A glutamate sits on a short helix of this target, an RNase III domain-containing protein from Aspergillus, with a phenylalanine from another helix nearby and a proline-rich loop just beyond. A nanobody was designed against this patch. Structures and changes in binding alike came from computation, with nothing measured at the bench.

The target sequence: MQSPRDFIEGAIAYNFKNKCIIDEAIQQTRNKRLAFLGDKVVALVIVDSWYRSKRSCGDGYKQLQNYASNRKLACQARGKHIDECIQPGPLNPLSSNPSIHSLATDVEAIVGAVWIDSGRNFGVVKGVMRRLELCPA

The starting nanobody: QVQLVESGGGLVQPRGSLRLSCAASGFTSSIHRMSWYRQAPGKEREMVSTILIRFGTTNYSDSVKGRFTISRDNAKNTVYLHMNSLKPEDTAVYYCNATTKAANPWGQGTQVTVSS

Structure prediction before any mutation:
Amino acid sequence: MQSPRDFIEGAIAYNFKNKCIIDEAIQQTRNKRLAFLGDKVVALVIVDSWYRSKRSCGDGYKQLQNYASNRKLACQARGKHIDECIQPGPLNPLSSNPSIHSLATDVEAIVGAVWIDSGRNFGVVKGVMRRLELCPA
Amino acid sequence: QVQLVESGGGLVQPRGSLRLSCAASGFTSSIHRMSWYRQAPGKEREMVSTILIRFGTTNYSDSVKGRFTISRDNAKNTVYLHMNSLKPEDTAVYYCNATTKAANPWGQGTQVTVSS
């Protein structure tokens, strides 16, 4: 049967070479370091696209808010059913509601995992983010 | 809304077995994940076992791995926790939890006491 890992690989069109890193990314509360890294990677991809458009810095900040907000990340996670793949943490979670913040963290962790597993391949990560609709076309 | 009702708790001797049940009702098609947590007096609530509904994938805390088994009966919207080789350290209130798109409802809990 299809595993949560195989499902995510299909959803983002990326096959992990190191299966341990994607397993870490989908483990709630254990994925925070990956999510911290992924947050910056997401921003980098968006800002790189903005820079090439030659628009103002004000527009750059608006692009970050539009594409990298917790609400946007959570919305795309739900639309791709990534939320159904997440394992709960070993301790009682602080929030009883599947929060926008919690799902955003999970998406960021997956992006961080791709960044590491791909050998920091910008083009690969951008492709994943386009598949998740987290950057301008 | 989803409501959860646990049952099957009780007093058991060490090395004994129990089966807990968690019956879900309401909008049960929205449930993505079912979990068992437990809380001993003076301790934090901790995850015991989980099952991902779409995949049937199970996971266990290290303290119960090999002794406990989570299973589900989709026809009855019920999740079970089969507890074997029980130890006094397993004494706790056991809670069922579900994860839906909108919420993480909890049951009221069922007491499991393993005599020392």
């Amino acid at each position: 049967m299809q595993s949560p890992r195989d499902f995510i690989e299909g959803a983002i069109a990326y096959n992990f070479k190191n299966k341990c890193i994607i397993d870490e990314a989908i483990q709630q509360t254990r994925n925070k370091r990956l999510a911290f890294l992924g947050d910056k990677v997401v921003a980098l991809v968006i800002v790189d696209s903005w820079y090439r458009s030659k628009r103002s810095c004000g527009d750059g900040y608006k692009q970050l808010q539009n594409y990298a907000s917790n609400r946007k990340l959570a919305c795309q996670a739900r639309g791709k059913h990534i939320d159904e793949c997440i394992q709960p943490g070993p301790l009682n979670p602080l929030s009883s509601n599947p929060s926008i913040h919690s799902l955003a963290t999970d998406v960021e962790a997956i992006v961080g995992a791709v960044w590491i597993d791909s050998g920091r391949n910008f083009g690969v990560v951008k492709g994943v983010m386009r598949r998740l609709e987290l950057c301008p076309a | 809304q989803v409501q959860l009702v646990e049952s099957g708790g009780g007093l058991v001797q060490p090395r004994g077995s129990l089966r807990l049940s968690c019956a879900a009702s309401g909008f049960t098609s929205s449930i993505h994940r079912m979990s068992w947590y437990r809380q001993a007096p003076g301790k934090e609530r901790e995850m015991v076992s989980t099952i991902l509904i779409r995949f049937g994938t199970t996971n266990y805390s290290d303290s119960v791995k090999g002794r406990f088994t989570i299973s589900r009966d989709n026809a009855k919207n019920t999740v079970y926790l089969h507890m074997n080789s029980l130890k006094p350290e397993d004494t706790a209130v056991y809670y069922c939890n579900a994860t839906t798109k909108a919420a993480n409802p909890w049951g009221q809990g069922t007491q499991v006491t393993v005599s020392s």

Residues are numbered sequentially along each chain, without an antibody numbering scheme. The glutamate was the target's Glu84, and the phenylalanine its Phe7. The nanobody's CDR1 and CDR2 covered these two and the stretch through Pro88, while its framework and CDR3 met the loop beyond. Throughout, edited residues belong to the binder, and the residues they touch belong to the target.

The first step was R54T/F55L/A103Y. In CDR2, Arg54 had formed a salt bridge with Glu84 and leaned on Phe7, while Phe55 lay against Ser3, Pro4, Phe7 and Cys85. In CDR3, Ala103 had grazed Ser96, Asn97 and Pro98. The combination was computed to be strongly unfavorable, and no reliable pose emerged. Losing a charge pair and an aromatic ring together was a plausible cause, though the edits could not be separated.

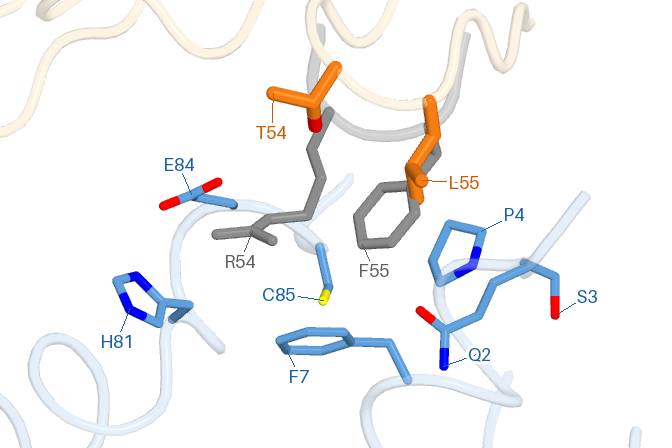
R54T and F55L, laid onto the earlier pose near Pro4, Phe7, Glu84 and Cys85, with old side chains gray, new ones orange and target residues blue. These views use one predicted model apiece and draw its polar contacts as dashes; some don't hold up in repeat predictions, and the text doesn't count them.

Next came T57I, at a CDR2 threonine that only brushed Pro4 and Gln87. This lone edit was computed to be highly unfavorable, leaving the binder's placement uncertain. Such faint contacts did not explain so large an effect.

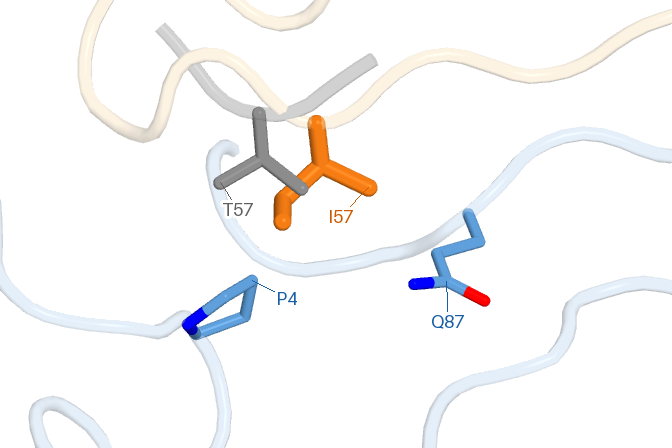
T57I beside the target's Pro4 and Gln87.

T50M changed a CDR2 residue that rested on Pro88. It was computed to be favorable, and the variant became the best design so far. Methionine kept Pro88 and also reached Gln87, so its long, flexible side chain probably covered more of the loop.

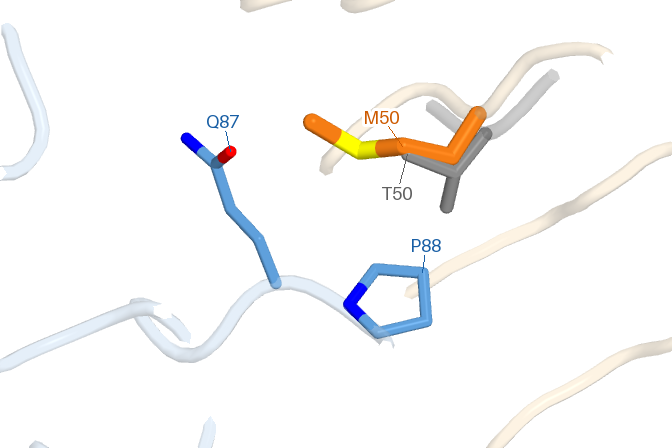
T50M with the target's Gln87 and Pro88.

K101Q/A102L/A103L rewrote three lightly engaged CDR3 positions. Lys101 had skimmed Arg78 and Pro98, Ala102 had skimmed Asn97 and Pro98, and Ala103 lay near those two and Ser96. The set was computed to be unfavorable. Gln101 settled against Arg78 and hydrogen-bonded to Asp83, but both leucines stayed peripheral. The added contacts did not account for the loss.

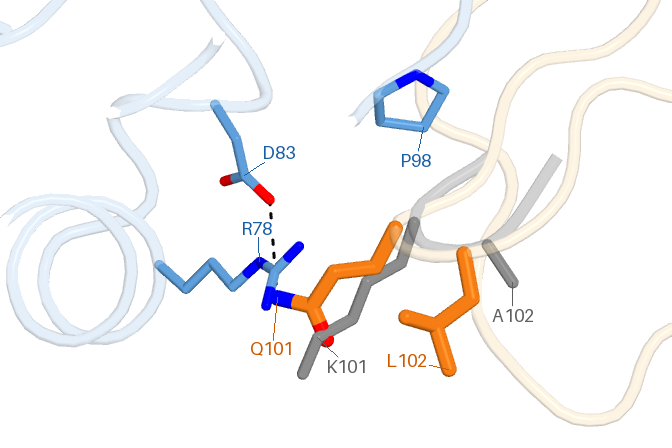
K101Q and A102L near the target's Arg78, Asp83 and Pro98.

A102L was then tried alone, replacing the alanine at the edge of Asn97 and Pro98. Its effect was computed to be unfavorable. The leucine only grazed Pro98, suggesting that in this version of the loop the extra bulk found nothing to fill.

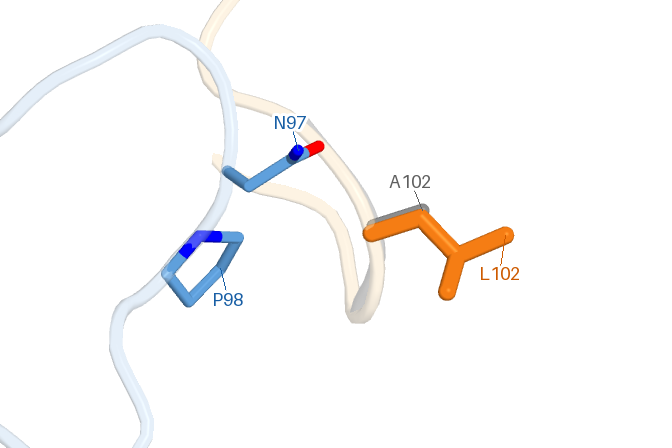
A102L beside the target's Asn97 and Pro98.

In R33I/T100I/K101E, CDR1 gave up Arg33, which hydrogen-bonded to the Ile86 backbone and lay on Pro88. Thr100 had been just within reach of Pro98, and Lys101 of Arg78 and Pro98. The result was computed to be very unfavorable. Ile33 kept Pro88 without the hydrogen bond, Ile100 made no lasting contact, and Glu101 lay against Arg78. The binder's Met50 and Leu52 also lost Pro88 and Cys85, respectively, hinting that the center of the interface had loosened.

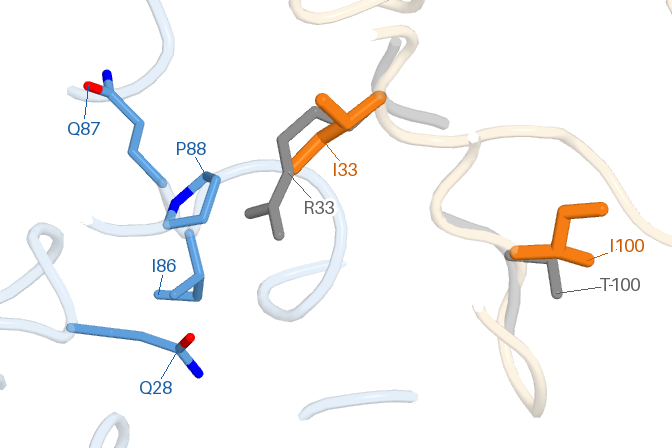
R33I and T100I, with target residues including Ile86, Gln87 and Pro88.

R33S/K101R/N104A replaced the same arginine and lysine, along with CDR3's Asn104, which touched Ser96 and shared a backbone hydrogen bond with it. The change was computed to be sharply unfavorable. Arg101 gained salt bridges to Asp83 and Glu84 and hydrogen bonds to His81 and the Arg78 backbone. However, Ser33 had no stable contact, and Ala104 lost the backbone bond. An impressive new network apparently could not repay those losses.

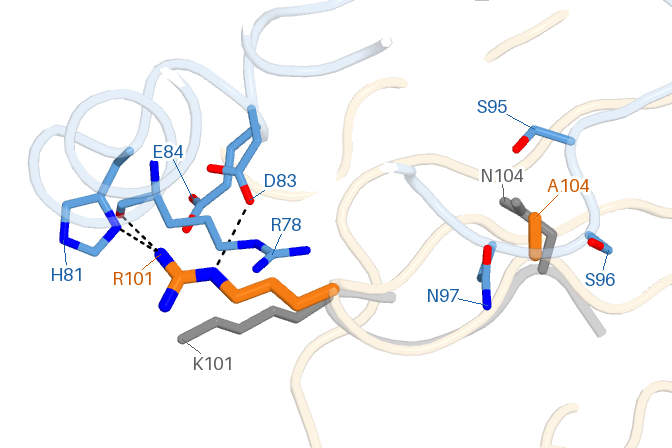
K101R and N104A with the target's Arg78, His81, Asp83, Glu84 and Ser96.

H32K/R54L/K101S followed. CDR1's His32 had rested on Glu84, Arg54 had paired with that glutamate while touching Phe7 and His81, and Lys101 was marginal. Computed to be strongly unfavorable, the variant had no dependable pose. Leucine cannot form a salt bridge, and a lysine at position 32 may have been no substitute.

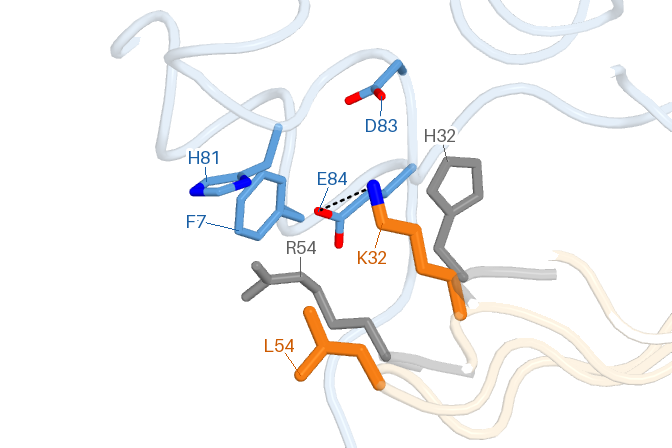
H32K and R54L near the target's Phe7, His81, Asp83 and Glu84.

K101Q by itself tested the lysine bordering Arg78 and Pro98. It was computed to be unfavorable, although glutamine sat more firmly against Arg78. Removing a positive charge near the target's Asp83 and Glu84 may have cost more than that contact returned.

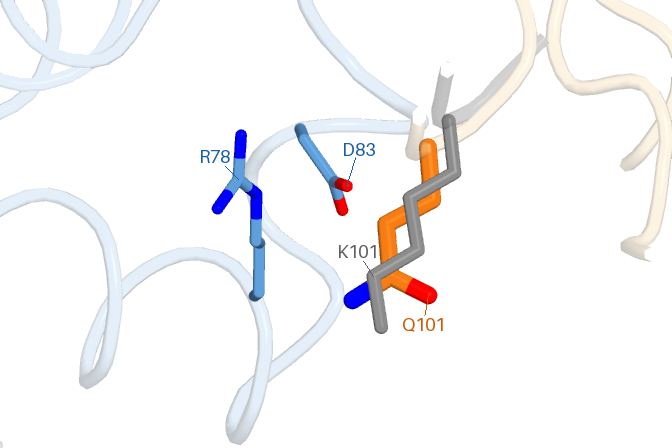
K101Q with the target's Arg78 and Asp83.

H32R/M50Y/F55M altered the histidine on Glu84, the methionine on Gln87 and Pro88, and the phenylalanine against Ser3, Pro4, Phe7 and Cys85. Together they were computed to be highly unfavorable, and the complex could not be modelled with confidence. Crowding at positions 32 and 50, or loss of the flat ring at 55, could each have contributed.

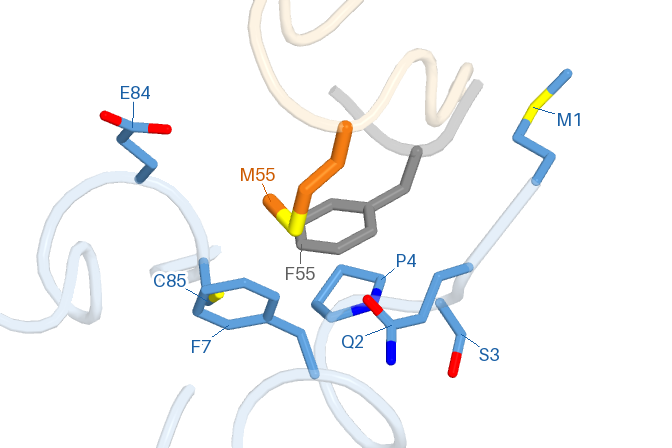
F55M among the target's Ser3, Pro4, Phe7 and Cys85.

H32I/A103L put branched hydrocarbon side chains in place of the histidine on Glu84 and the alanine near Ser96, Asn97 and Pro98. The pair was computed to be unfavorable. Ile32 touched Asp83 and Glu84, Leu103 remained marginal, and the binder's Lys101 gained salt bridges to both acids. A nonpolar group against two carboxylates may have offset those gains.

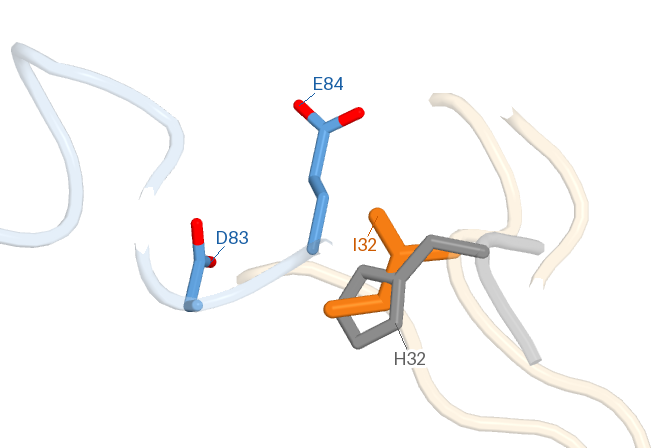
H32I beside the target's Asp83 and Glu84.

F55S/T57V/A102G exchanged the ring in the Phe7 patch, a threonine now resting on Pro4, and the alanine near Asn97 and Pro98. This step was computed to be very unfavorable, and the binder shifted. Ser55 made no persistent contact, Val57 lay against Gln2, Ser3, Pro4 and Phe7, and Gly102 hardly reached the target. The binder's His32 left Glu84 and its Arg33 left Pro88, suggesting that the ring had helped hold the original orientation.

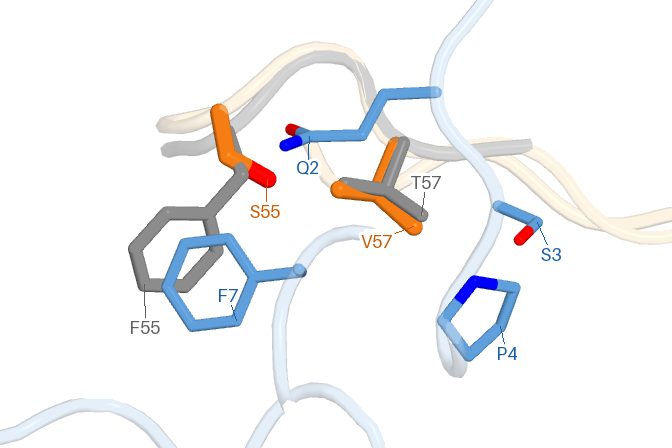
F55S and T57V near the target's Gln2, Ser3, Pro4 and Phe7, with the old binder laid onto the new pose.

K101Q/A103L/N104Q combined edits at the lightly engaged Lys101 and Ala103 with one at the asparagine bonded to Ser96. The trio was computed to be favorable and became the best design so far. Gln101 hydrogen-bonded to the Arg78 backbone, while Leu103 stayed peripheral. Gln104 retained the Ser96 bond and spread onto Leu91, Asn97 and Pro98. In the framework, Tyr37 gained Leu91 and a hydrogen bond to the Gly89 backbone, and Arg45 reached Pro93. The longer side chain at 104 may have seated the target's loop better, but it was never tested alone.

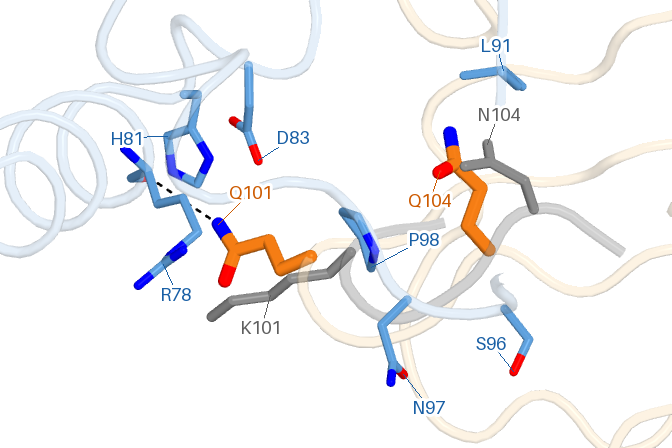
K101Q and N104Q with the target's Arg78, Leu91, Ser96, Asn97 and Pro98.

R33N/F55P removed the arginine holding Ile86 and Pro88 and the ring spanning Ser3, Pro4, Phe7, Glu84 and Cys85. The outcome was computed to be sharply unfavorable, with no trustworthy pose. Asparagine probably lacked the reach, and proline may also have distorted CDR2.

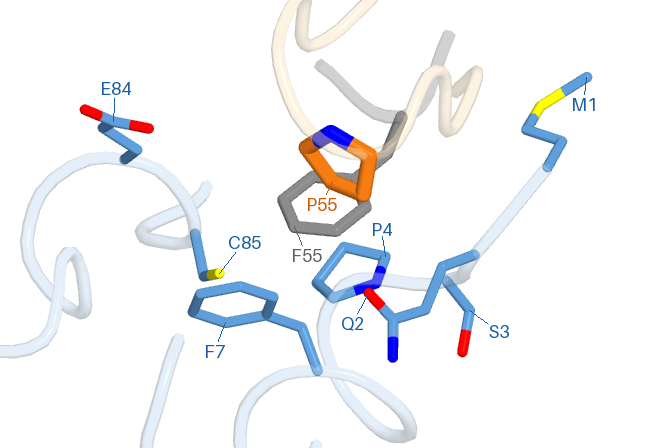
F55P near the target's Pro4, Phe7, Glu84 and Cys85.

R54I/L103V changed the arginine on Glu84 and Phe7 and the leucine skirting Ser96, Asn97 and Pro98. This was computed to be strongly unfavorable, and the pose became uncertain. Since position 103 touched so little, the missing salt bridge was the likelier cause.

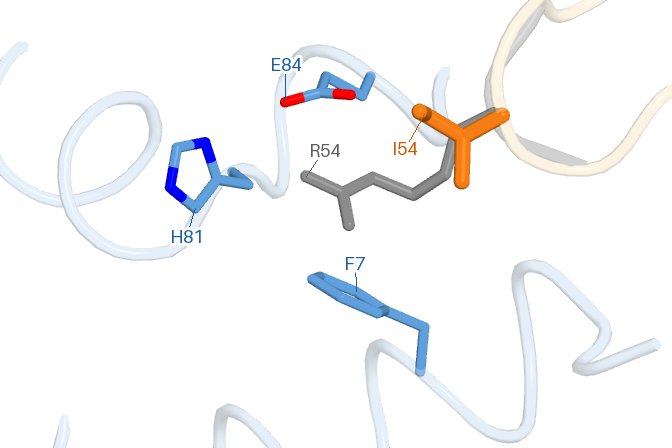
R54I, laid onto the earlier pose beside the target's Phe7, His81 and Glu84.

M50T/A102L restored threonine where methionine had covered Gln87 and Pro88, and enlarged the alanine near Asn97 and Pro98. The pairing was computed to be favorable, giving a new best design so far. Thr50 kept Pro88, and the binder's Leu52 and Asn59 settled against Gln87, although Asn59 lost its hydrogen bond there. The backbones of Leu102 and Gln101 bonded to Asn97 and Arg78, respectively. Both edits ran against earlier results, so the remodelled CDR3 had probably changed what these positions favored.

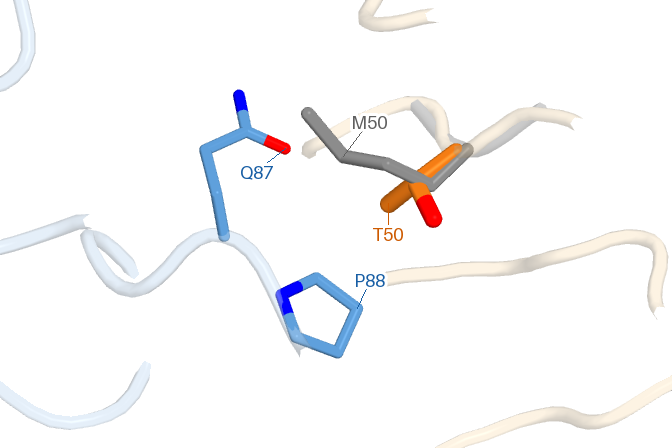
M50T with the target's Gln87 and Pro88.

R33L/R54S/T58S replaced the arginine on Ile86 and Pro88, the arginine on Glu84 and Phe7, and a CDR2 threonine that brushed Gln87. It was computed to be highly unfavorable and yielded no credible pose. Neither leucine nor serine could be expected to reproduce an arginine's long polar reach.

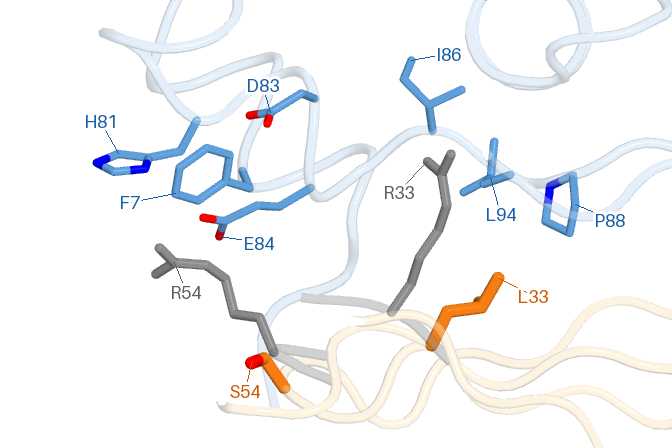
R33L and R54S near the target's Phe7, Glu84, Ile86 and Pro88.

L52Y/L103V altered the CDR2 leucine lying on Cys85 and Gln87, together with the peripheral Leu103. The variant was computed to be very unfavorable, with its placement unresolved. Tyrosine may have been too large, though Val103 could not be ruled out.

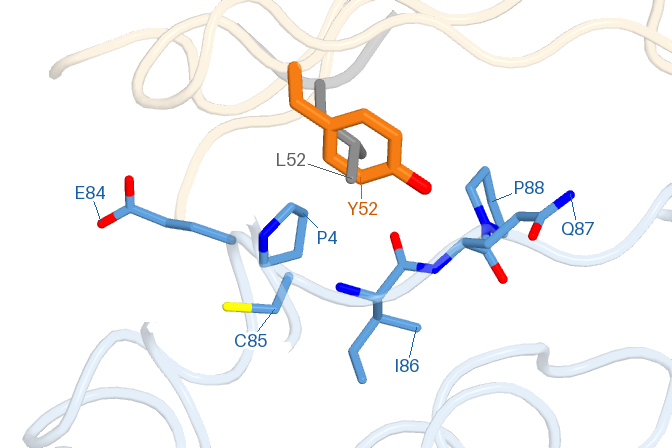
L52Y among the target's Glu84, Cys85, Gln87 and Pro88.

The best design overall came from the M50T/A102L step and differed from the start by K101Q/A102L/A103L/N104Q. Its interface was modelled with confidence, and its predicted binding was far more favorable than the starting nanobody's.

The final sequence: QVQLVESGGGLVQPRGSLRLSCAASGFTSSIHRMSWYRQAPGKEREMVSTILIRFGTTNYSDSVKGRFTISRDNAKNTVYLHMNSLKPEDTAVYYCNATTQLLQPWGQGTQVTVSS

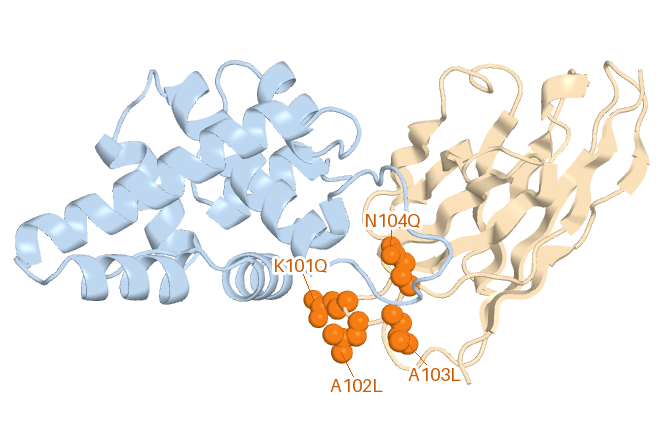
The final complex, with the target pale blue, the binder pale orange and side chains that differ from the start as orange spheres.

For this target, the predictions favored keeping Arg54 paired with the target's Glu84, Phe55 in the patch around Pro4 and Phe7, and Arg33 reaching the Ile86 backbone. Every variant that replaced one of them fared far worse, though always alongside other edits. Around that core they favored histidine at 32, leucine at 52, threonine at 57, and threonine or methionine at 50 depending on context. The room for improvement lay mainly in CDR3, where glutamines at 101 and 104 and leucines at 102 and 103 accompanied backbone hydrogen bonds to the target's Arg78, Ser96 and Asn97, with the framework covering its Leu91 and Pro93. The predictions argued against adding tyrosine at 50 or 52, trading core contacts for new salt bridges, and assuming that an edit would behave the same once its neighbors had changed.